# Designing a minibinder against O-acetyl-ADP-ribose deacetylase

The target is O-acetyl-ADP-ribose deacetylase (regulator of RNase III) from Yimella lutea.

Target sequence: MTIKHSHTDLFDVPAVLGHQRHLAHGVNTHGVMGAGVAKQFARRYPQLLPAYRAYINHCTRYDIQLPGDWFRFEAGTDVIHNLFSQDAPGPTAQLEWLELSLSHAMNSCEPDVTIHLPWIGAGIGGLTRQEVARTFLSVASDYPDVHLHVHTHPAEEIDEHAVKILFG

Starting binder sequence: EEFVWDDEFEERMQGVLDELYEDGDDGLTVEDVEKFIAKMAELGGISEEEARKLLKSQMPEVNYIISNFLARNRRRRRR

This is the structural model for those sequences.
Amino acid sequence: MTIKHSHTDLFDVPAVLGHQRHLAHGVNTHGVMGAGVAKQFARRYPQLLPAYRAYINHCTRYDIQLPGDWFRFEAGTDVIHNLFSQDAPGPTAQLEWLELSLSHAMNSCEPDVTIHLPWIGAGIGGLTRQEVARTFLSVASDYPDVHLHVHTHPAEEIDEHAVKILFG
Amino acid sequence: EEFVWDDEFEERMQGVLDELYEDGDDGLTVEDVEKFIAKMAELGGISEEEARKLLKSQMPEVNYIISNFLARNRRRRRR
């Protein structure tokens, strides 16, 4: 596995002809993408919110547990990995749920795929970037053929300590 | 003999989906998805290839959900 970090907007990652672009973000189990990075995903992919809600409704109907789960959505050449890392909107993210959901996403990928992601759970979700960095490294070590590219938005300062943890 | 996707057929396929969950599993297995496709083909008098196409076009939400469970059950890569 390879982990990279950049001080870039993850949505600015260029499309590569003949390849899918894989993006991930954290979502709650209440069917809301109203703030933060999740709001940007809902705006950019108009069919994402309905599909994510349909998945939640299906899981609720059949009593399938959503925390720690993952929902894969395809839009054109983009693949959106929705990681159920928190229960309610707000600071409810849990490292265990992030670990399980990211594991699902990485397990689903073909060899040599790179997943582009923010510091999932470290904004509104209430986790520290250092905790998130440790979780990213731990999960990625189980999937040697799948890569992570972590993006700190250009408007935010780099957490140098968290980035150092990410690289081991 | 000519297959037509209508509301009655869709309702029957929703019933098949409910039956697959009767055992209280935590999602659909690869085997469950294969059973769902085979049942659609049987009830419609069509091939499984045609059934897969109809799933995508006529039940797009179910198709996304099935695709998600198939991806979840993919063999894990470990060192």
């Amino acid at each position: 596995m390879t982990i990279k970090h950049s001080h870039t907007d993850l949505f600015d990652v260029p499309a590569v002809l003949g390849h899918q672009r894989h993006l991930a973000h954290g979502v709650n189990t209440h069917g809301v993408m109203g703030a933060g990075v999740a709001k940007q995903f809902a705006r950019r992919y108009p069919q994402l919110l309905p599909a994510y809600r349909a998945y939640i409704n299906h899981c609720t109907r059949y009593d399938i547990q959503l925390p720690g789960d993952w929902f894969r959505f395809e839009a054109g050449t983009d693949v959106i990995h929705n990681l159920f890392s928190q229960d309610a909107p707000g600071p409810t993210a849990q490292l265990e749920w992030l670990e399980l959901s990211l594991s699902h996403a990485m397990n689903s990928c073909e060899p040599d795929v790179t997943i582009h992601l923010p510091w999932i759970g470290a904004g509104i979700g209430g986790l520290t970037r250092q905790e998130v960095a440790r979780t990213f490294l731990s999960v990625a070590s189980d999937y040697p053929d799948v890569h992570l590219h972590v993006h700190t938005h250009p408007a935010e300062e780099i957490d140098e300590h968290a980035v150092k943890i990410l690289f081991g | 003999e000519e297959f037509v996707w209508d509301d009655e057929f869709e309702e029957r396929m929703q019933g098949v989906l409910d039956e697959l969950y009767e055992d209280g599993d935590d999602g659909l297995t690869v085997e469950d998805v294969e059973k769902f496709i085979a049942k659609m083909a049987e009830l419609g008098g069509i091939s499984e290839e045609e059934a897969r196409k109809l799933l995508k076009s006529q039940m797009p939400e179910v198709n996304y959900i099935i695709s998600n469970f198939l991806a979840r059950n993919r063999r894990r890569r470990r060192r």

All structures and binding outcomes here are in silico predictions, based on a model's assessment of the interface rather than on measurement.

1. The first design makes Tyr21His + Asn68Asp in the starting binder, our initial baseline. Tyr21 hydrogen-bonds to target His58 and lies against Tyr62 and Ile64; Asn68 hydrogen-bonds to target Tyr55 and the backbone of Trp70 and Arg72. Predicted affinity is far lower, and no reliable binding mode emerges. Burying a carboxylate against backbone may be costly, although the smaller ring at 21 could also be responsible.

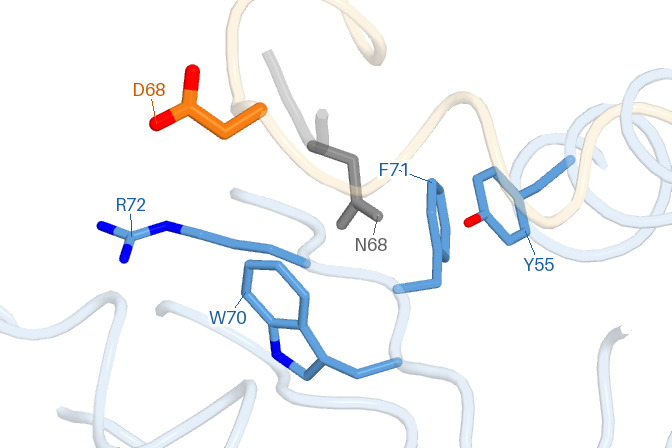
Asn68Asp overlaid on the baseline pose near target Tyr55 and Trp70, with the old side chain gray, the new one orange and target residues blue. Dashes in these pictures mark polar contacts in a single prediction; only those that persist from model to model count as bonds in the text.

2. Leu17Glu + Arg74Ala replaces a leucine that grazes target Tyr62 and an arginine that bonds to target Glu110 and the Ser108 backbone. The design is predicted to bind far more weakly and cannot be placed with confidence. Either the new charge beside an aromatic ring or the lost salt bridge might explain this.

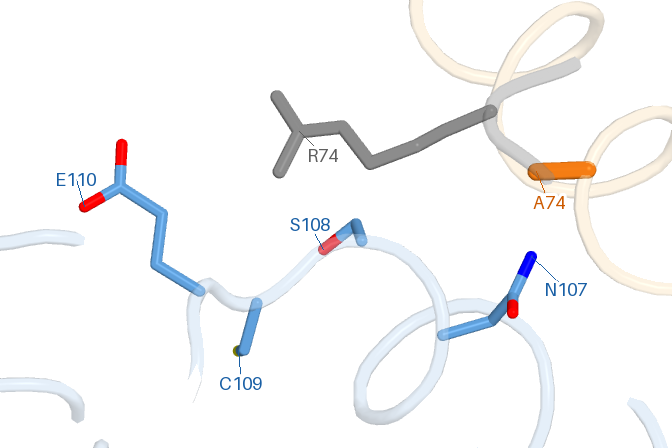
Arg74Ala beside target Ser108 and Glu110.

3. In Tyr21Ser + Glu61Met, the original tyrosine rests against target His58, Tyr62 and Ile64, and the glutamate against target Ala54. The pair underperforms badly in silico, leaving the pose uncertain. Serine probably cannot cover the surface the ring did, but methionine's effect is not separable.

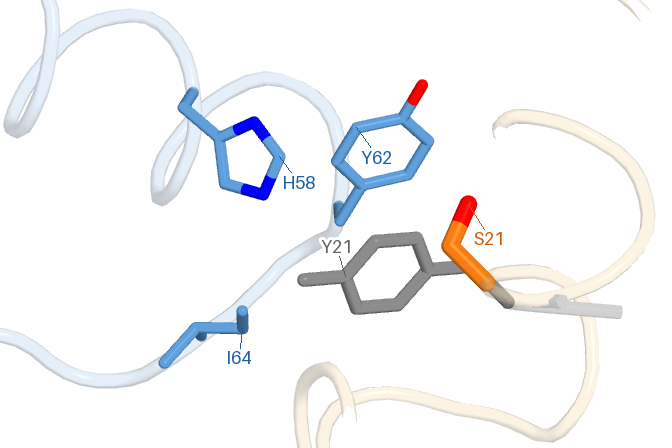
Tyr21Ser overlaid on the baseline pose, with target His58, Tyr62 and Ile64.

4. Ile65Leu + Asn68Arg edits the binder's fourth helix, where Ile65 meets target Tyr55 and His58, and Asn68 nestles among target Tyr55, Trp70 and Phe71. The edits are predicted to destabilize the complex severely, and no convincing arrangement is found. Arginine may be too long for the niche, though it is not tested alone.

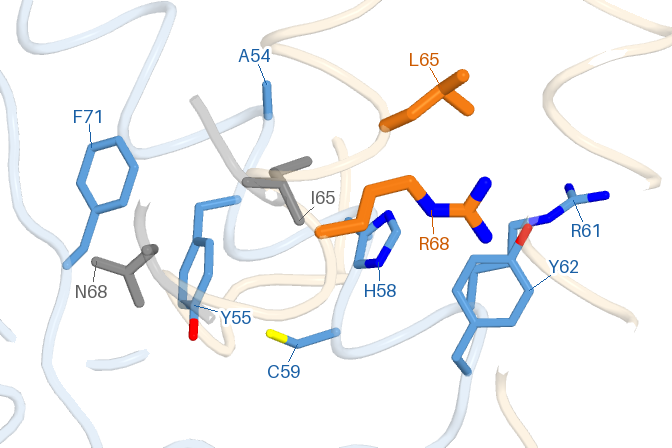
Ile65Leu + Asn68Arg overlaid on the baseline pose near target Tyr55, His58 and Phe71.

5. Leu17Met + Arg78Lys changes residues in marginal contact with target Tyr62 and Asp142, respectively. Predicted affinity is far higher, and both edits enter the baseline. Met17 lies against target His58 and Tyr62, while Lys78 has no lasting partner. Binder Phe69 also gains contact with target Tyr55, and binder Arg79 forms a salt bridge with target Asp142. Flexible methionine plausibly fits the rings better than branched leucine, but either edit could contribute.

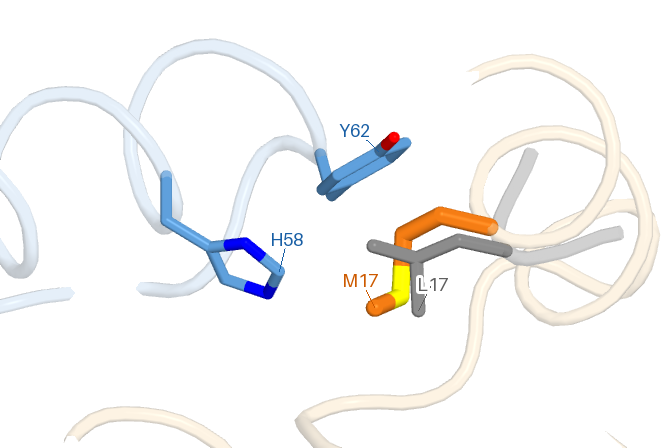
Leu17Met beside target His58 and Tyr62.

6. Next comes Arg72Phe + Arg76Leu. Binder Arg72 lies on target Trp70, pairs with Asp69 and hydrogen-bonds to Tyr55 and, through its backbone, Asn107; binder Arg76 brushes that same asparagine. This design is predicted to bind much worse, with no dependable pose. Hydrophobic replacements give up both charge and side-chain hydrogen bonding, which may matter at either position.

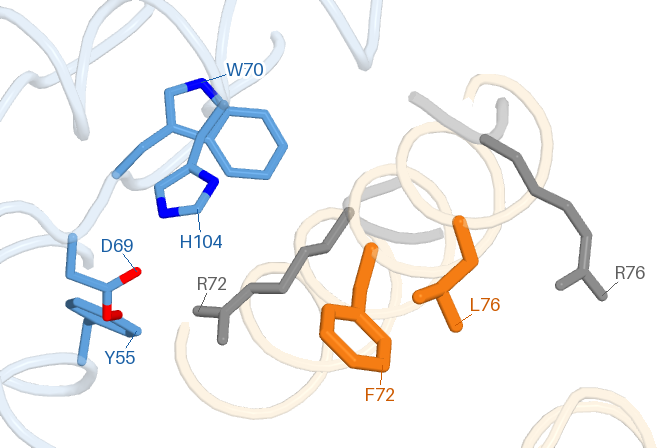
Arg72Phe + Arg76Leu with target Tyr55, Asp69, Trp70 and His104.

7. Asp25Pro alters a binder loop residue that only skims target Tyr62 and Ile64. Predicted affinity is much lower, and the binder's placement becomes unclear. With so little direct contact to lose, a likely cause is that proline distorts the loop following the first helix.

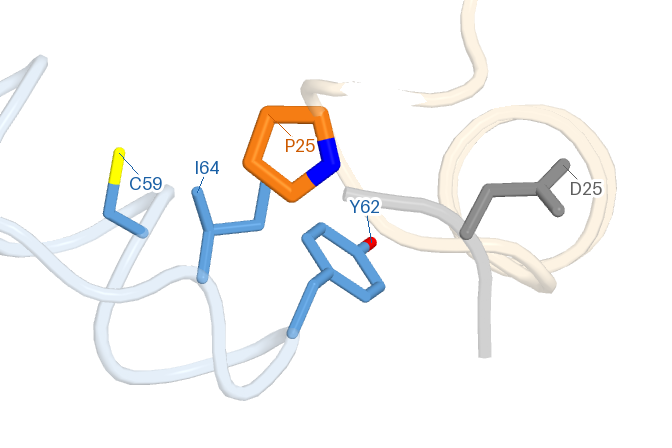
Asp25Pro overlaid on the baseline pose near target Cys59, Tyr62 and Ile64.

8. Asn68His replaces the amide that hydrogen-bonds to target Tyr55 and the backbone of Trp70 and Arg72. The design is predicted to bind more tightly and becomes the baseline. His68 keeps those bonds, and its ring may fill the niche more fully. Binder Ala71 shifts from target Trp70 to target Arg72, while binder Tyr64 loses target Phe71 and binder Arg79 loses its salt bridge.

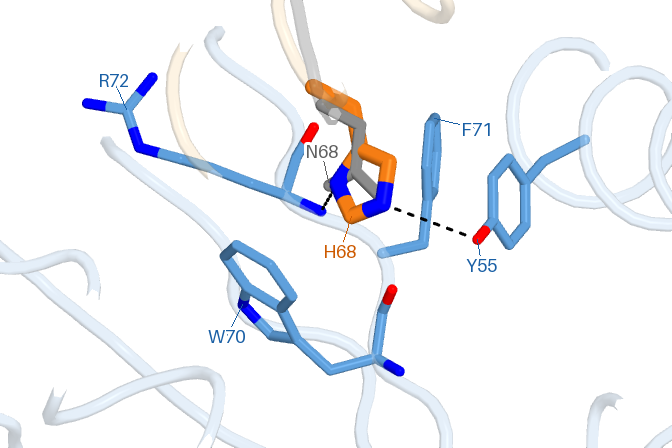
Asn68His among target Tyr55, Trp70, Phe71 and Arg72.

9. Glu22Ala + Asp32Gln removes acidic groups from the binder's first and second helices, neither in steady contact with the target. It underperforms the baseline by a wide margin in silico and yields no trustworthy pose. The contacts do not explain this result.

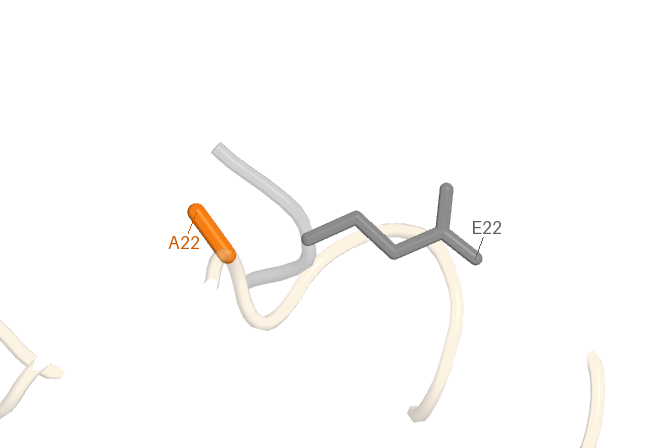
Glu22Ala overlaid on the baseline pose, with no target residue close enough to draw.

10. Glu61Leu + Arg72Lys changes the glutamate lying against target Pro50 and Ala54 and the arginine covering target Trp70. Binding is predicted to be far weaker, and the complex is poorly defined. Lysine keeps the charge but lacks arginine's flat guanidinium group, which may suit the indole; the leucine could equally be at fault.

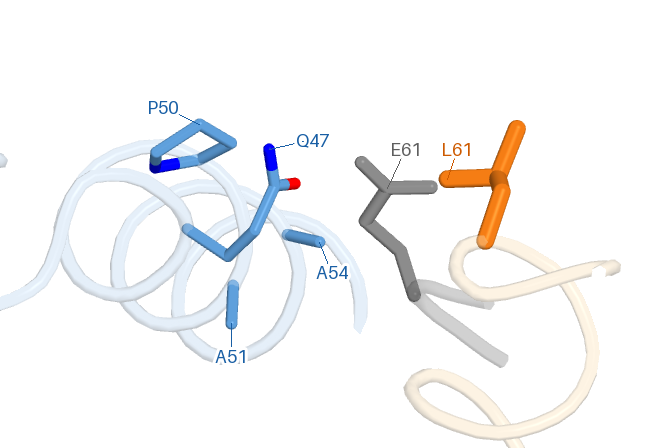
Glu61Leu overlaid on the baseline pose near target Pro50 and Ala54.

11. Tyr21Phe removes just the hydroxyl from a residue that hydrogen-bonds to target His58 and touches Tyr62 and Ile64. Predicted affinity is sharply lower. Phe21 still meets His58 and Tyr62, but the hydrogen bond and the Ile64 contact are gone, and binder Met17 loses target His58. The hydroxyl seems to hold this whole patch in register.

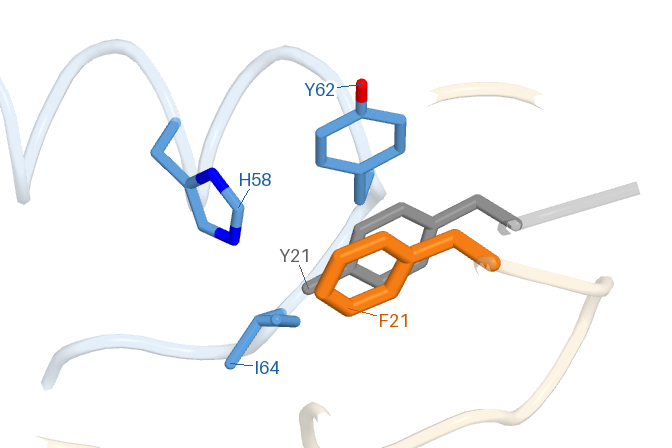
Tyr21Phe with target His58, Tyr62 and Ile64.

12. Ile65Gln puts an amide where isoleucine contacts target Ala54, Tyr55 and His58. Predicted affinity is essentially unchanged, so the baseline keeps isoleucine. Gln65 rests against target His58 and hydrogen-bonds to it and to the Ala54 backbone, while binder Arg74 regains its salt bridge with target Glu110. Polar contacts apparently offset the lost packing.

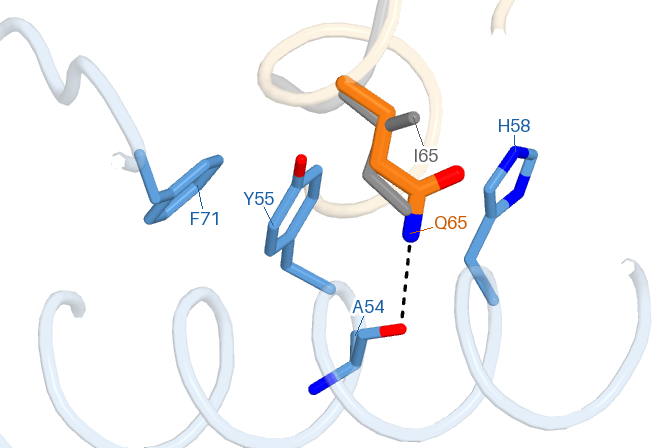
Ile65Gln beside target Ala54, Tyr55 and His58.

13. Arg72Ile gives the binder a short, branched side chain where arginine lies over target Trp70. The edit is predicted to destabilize the complex greatly. Ile72 still touches Trp70, but the pose shifts: binder Pro60 and Asn63 reach target Gln47 and Phe73, respectively. Binder Tyr64 leaves target Ala51 and Phe73 for Ala54, which binder Glu61 releases. Hydrophobic contact alone at 72 seems insufficient to keep the helix seated.

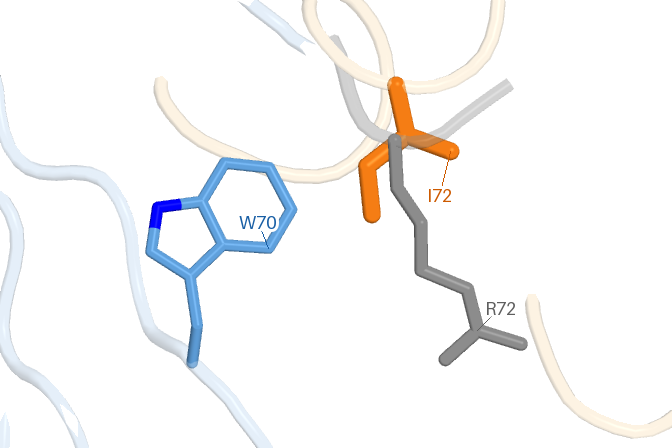
Arg72Ile beside target Trp70.

14. Glu22Ala + Ile65Leu edits a glutamate with no regular target partner and the isoleucine against target Ala54, Tyr55 and His58. The design performs about as well as the baseline in silico and is not adopted. Ala22 makes no steady contact and Leu65 keeps only His58, suggesting that both positions are tolerant. In hindsight, this points toward Asn68Arg in design 4 and Asp32Gln in design 9, though combined effects remain possible.

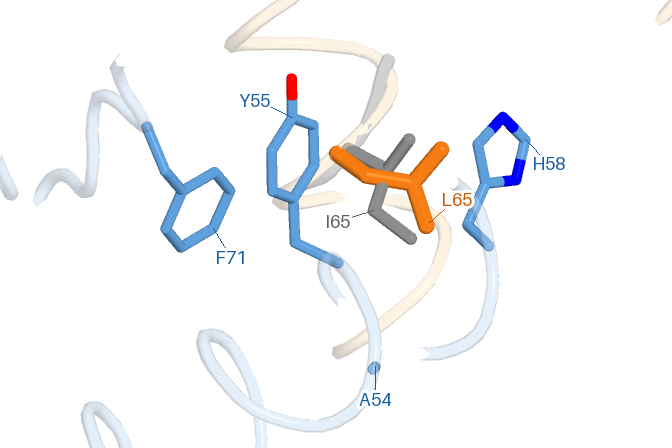
Ile65Leu with target Ala54, Tyr55, His58 and Phe71.

15. Asp26Asn + Ile65Leu replaces the same isoleucine along with a loop aspartate at the edge of target Ile64. Predicted binding hardly changes, and the baseline stands. Asn26 retains the glancing contact and Leu65 again meets target His58, so the charge at 26 appears dispensable.

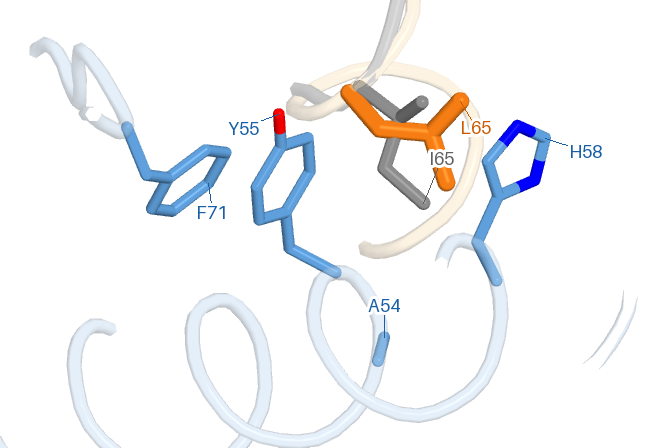
Ile65Leu near target Ala54, Tyr55 and His58.

16. Tyr21Trp + Ile65Glu changes residues that both touch target His58, the tyrosine also hydrogen-bonding to it. The design is predicted to bind far worse, without a credible pose. Tryptophan adds bulk and lacks the hydroxyl, while glutamate brings charge to a site where neutral side chains are tolerated; either could account for the loss.

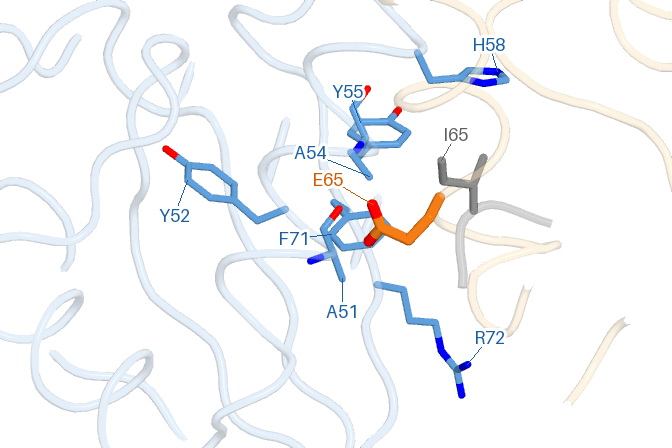
Ile65Glu overlaid on the baseline pose near target Ala54, Tyr55 and His58.

The best overall is design 8, which carries Leu17Met + Asn68His + Arg78Lys and is predicted to bind far more tightly than the starting binder, with a confidently modelled interface.

Final sequence: EEFVWDDEFEERMQGVMDELYEDGDDGLTVEDVEKFIAKMAELGGISEEEARKLLKSQMPEVNYIISHFLARNRRRRKR

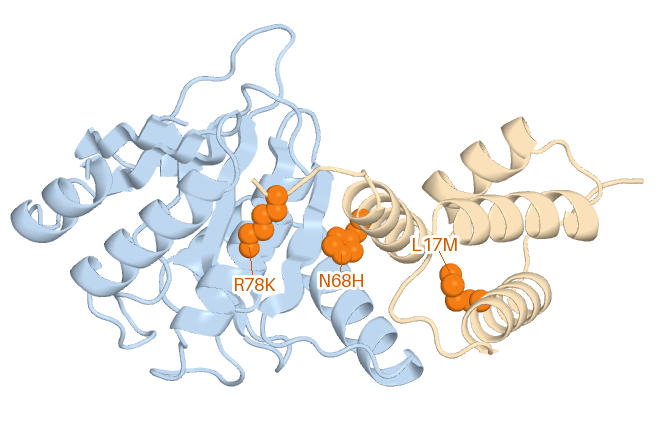
The final complex, with the target pale blue, the binder pale orange and side chains that differ from the start as orange spheres.

The predictions favor a binder whose first and fourth helices cover the target's aromatic residues while making well-placed hydrogen bonds. On the first helix, position 21 needs tyrosine, hydroxyl included, against target His58, Tyr62 and Ile64. Methionine appears to suit 17, although it arrives together with Lys78. Binder Gln14 and Asp18 engage target Arg61 and Tyr62, but are never varied.

On the fourth helix, the predictions prefer histidine at 68, where a compact polar ring reaches target Tyr55 and the strand backbone, and arginine at 72, over target Trp70. Binder Glu61, Tyr64 and Phe69 add packing, though none is tested alone. Position 65 accepts isoleucine, leucine or glutamine.

The clearest edits to avoid are phenylalanine at 21, proline at 25 and isoleucine at 72. Charged residues at 17, 65 or 68, hydrophobic ones at 61, and replacement of binder Asp32 also look unfavorable in silico, but that evidence comes only from paired edits.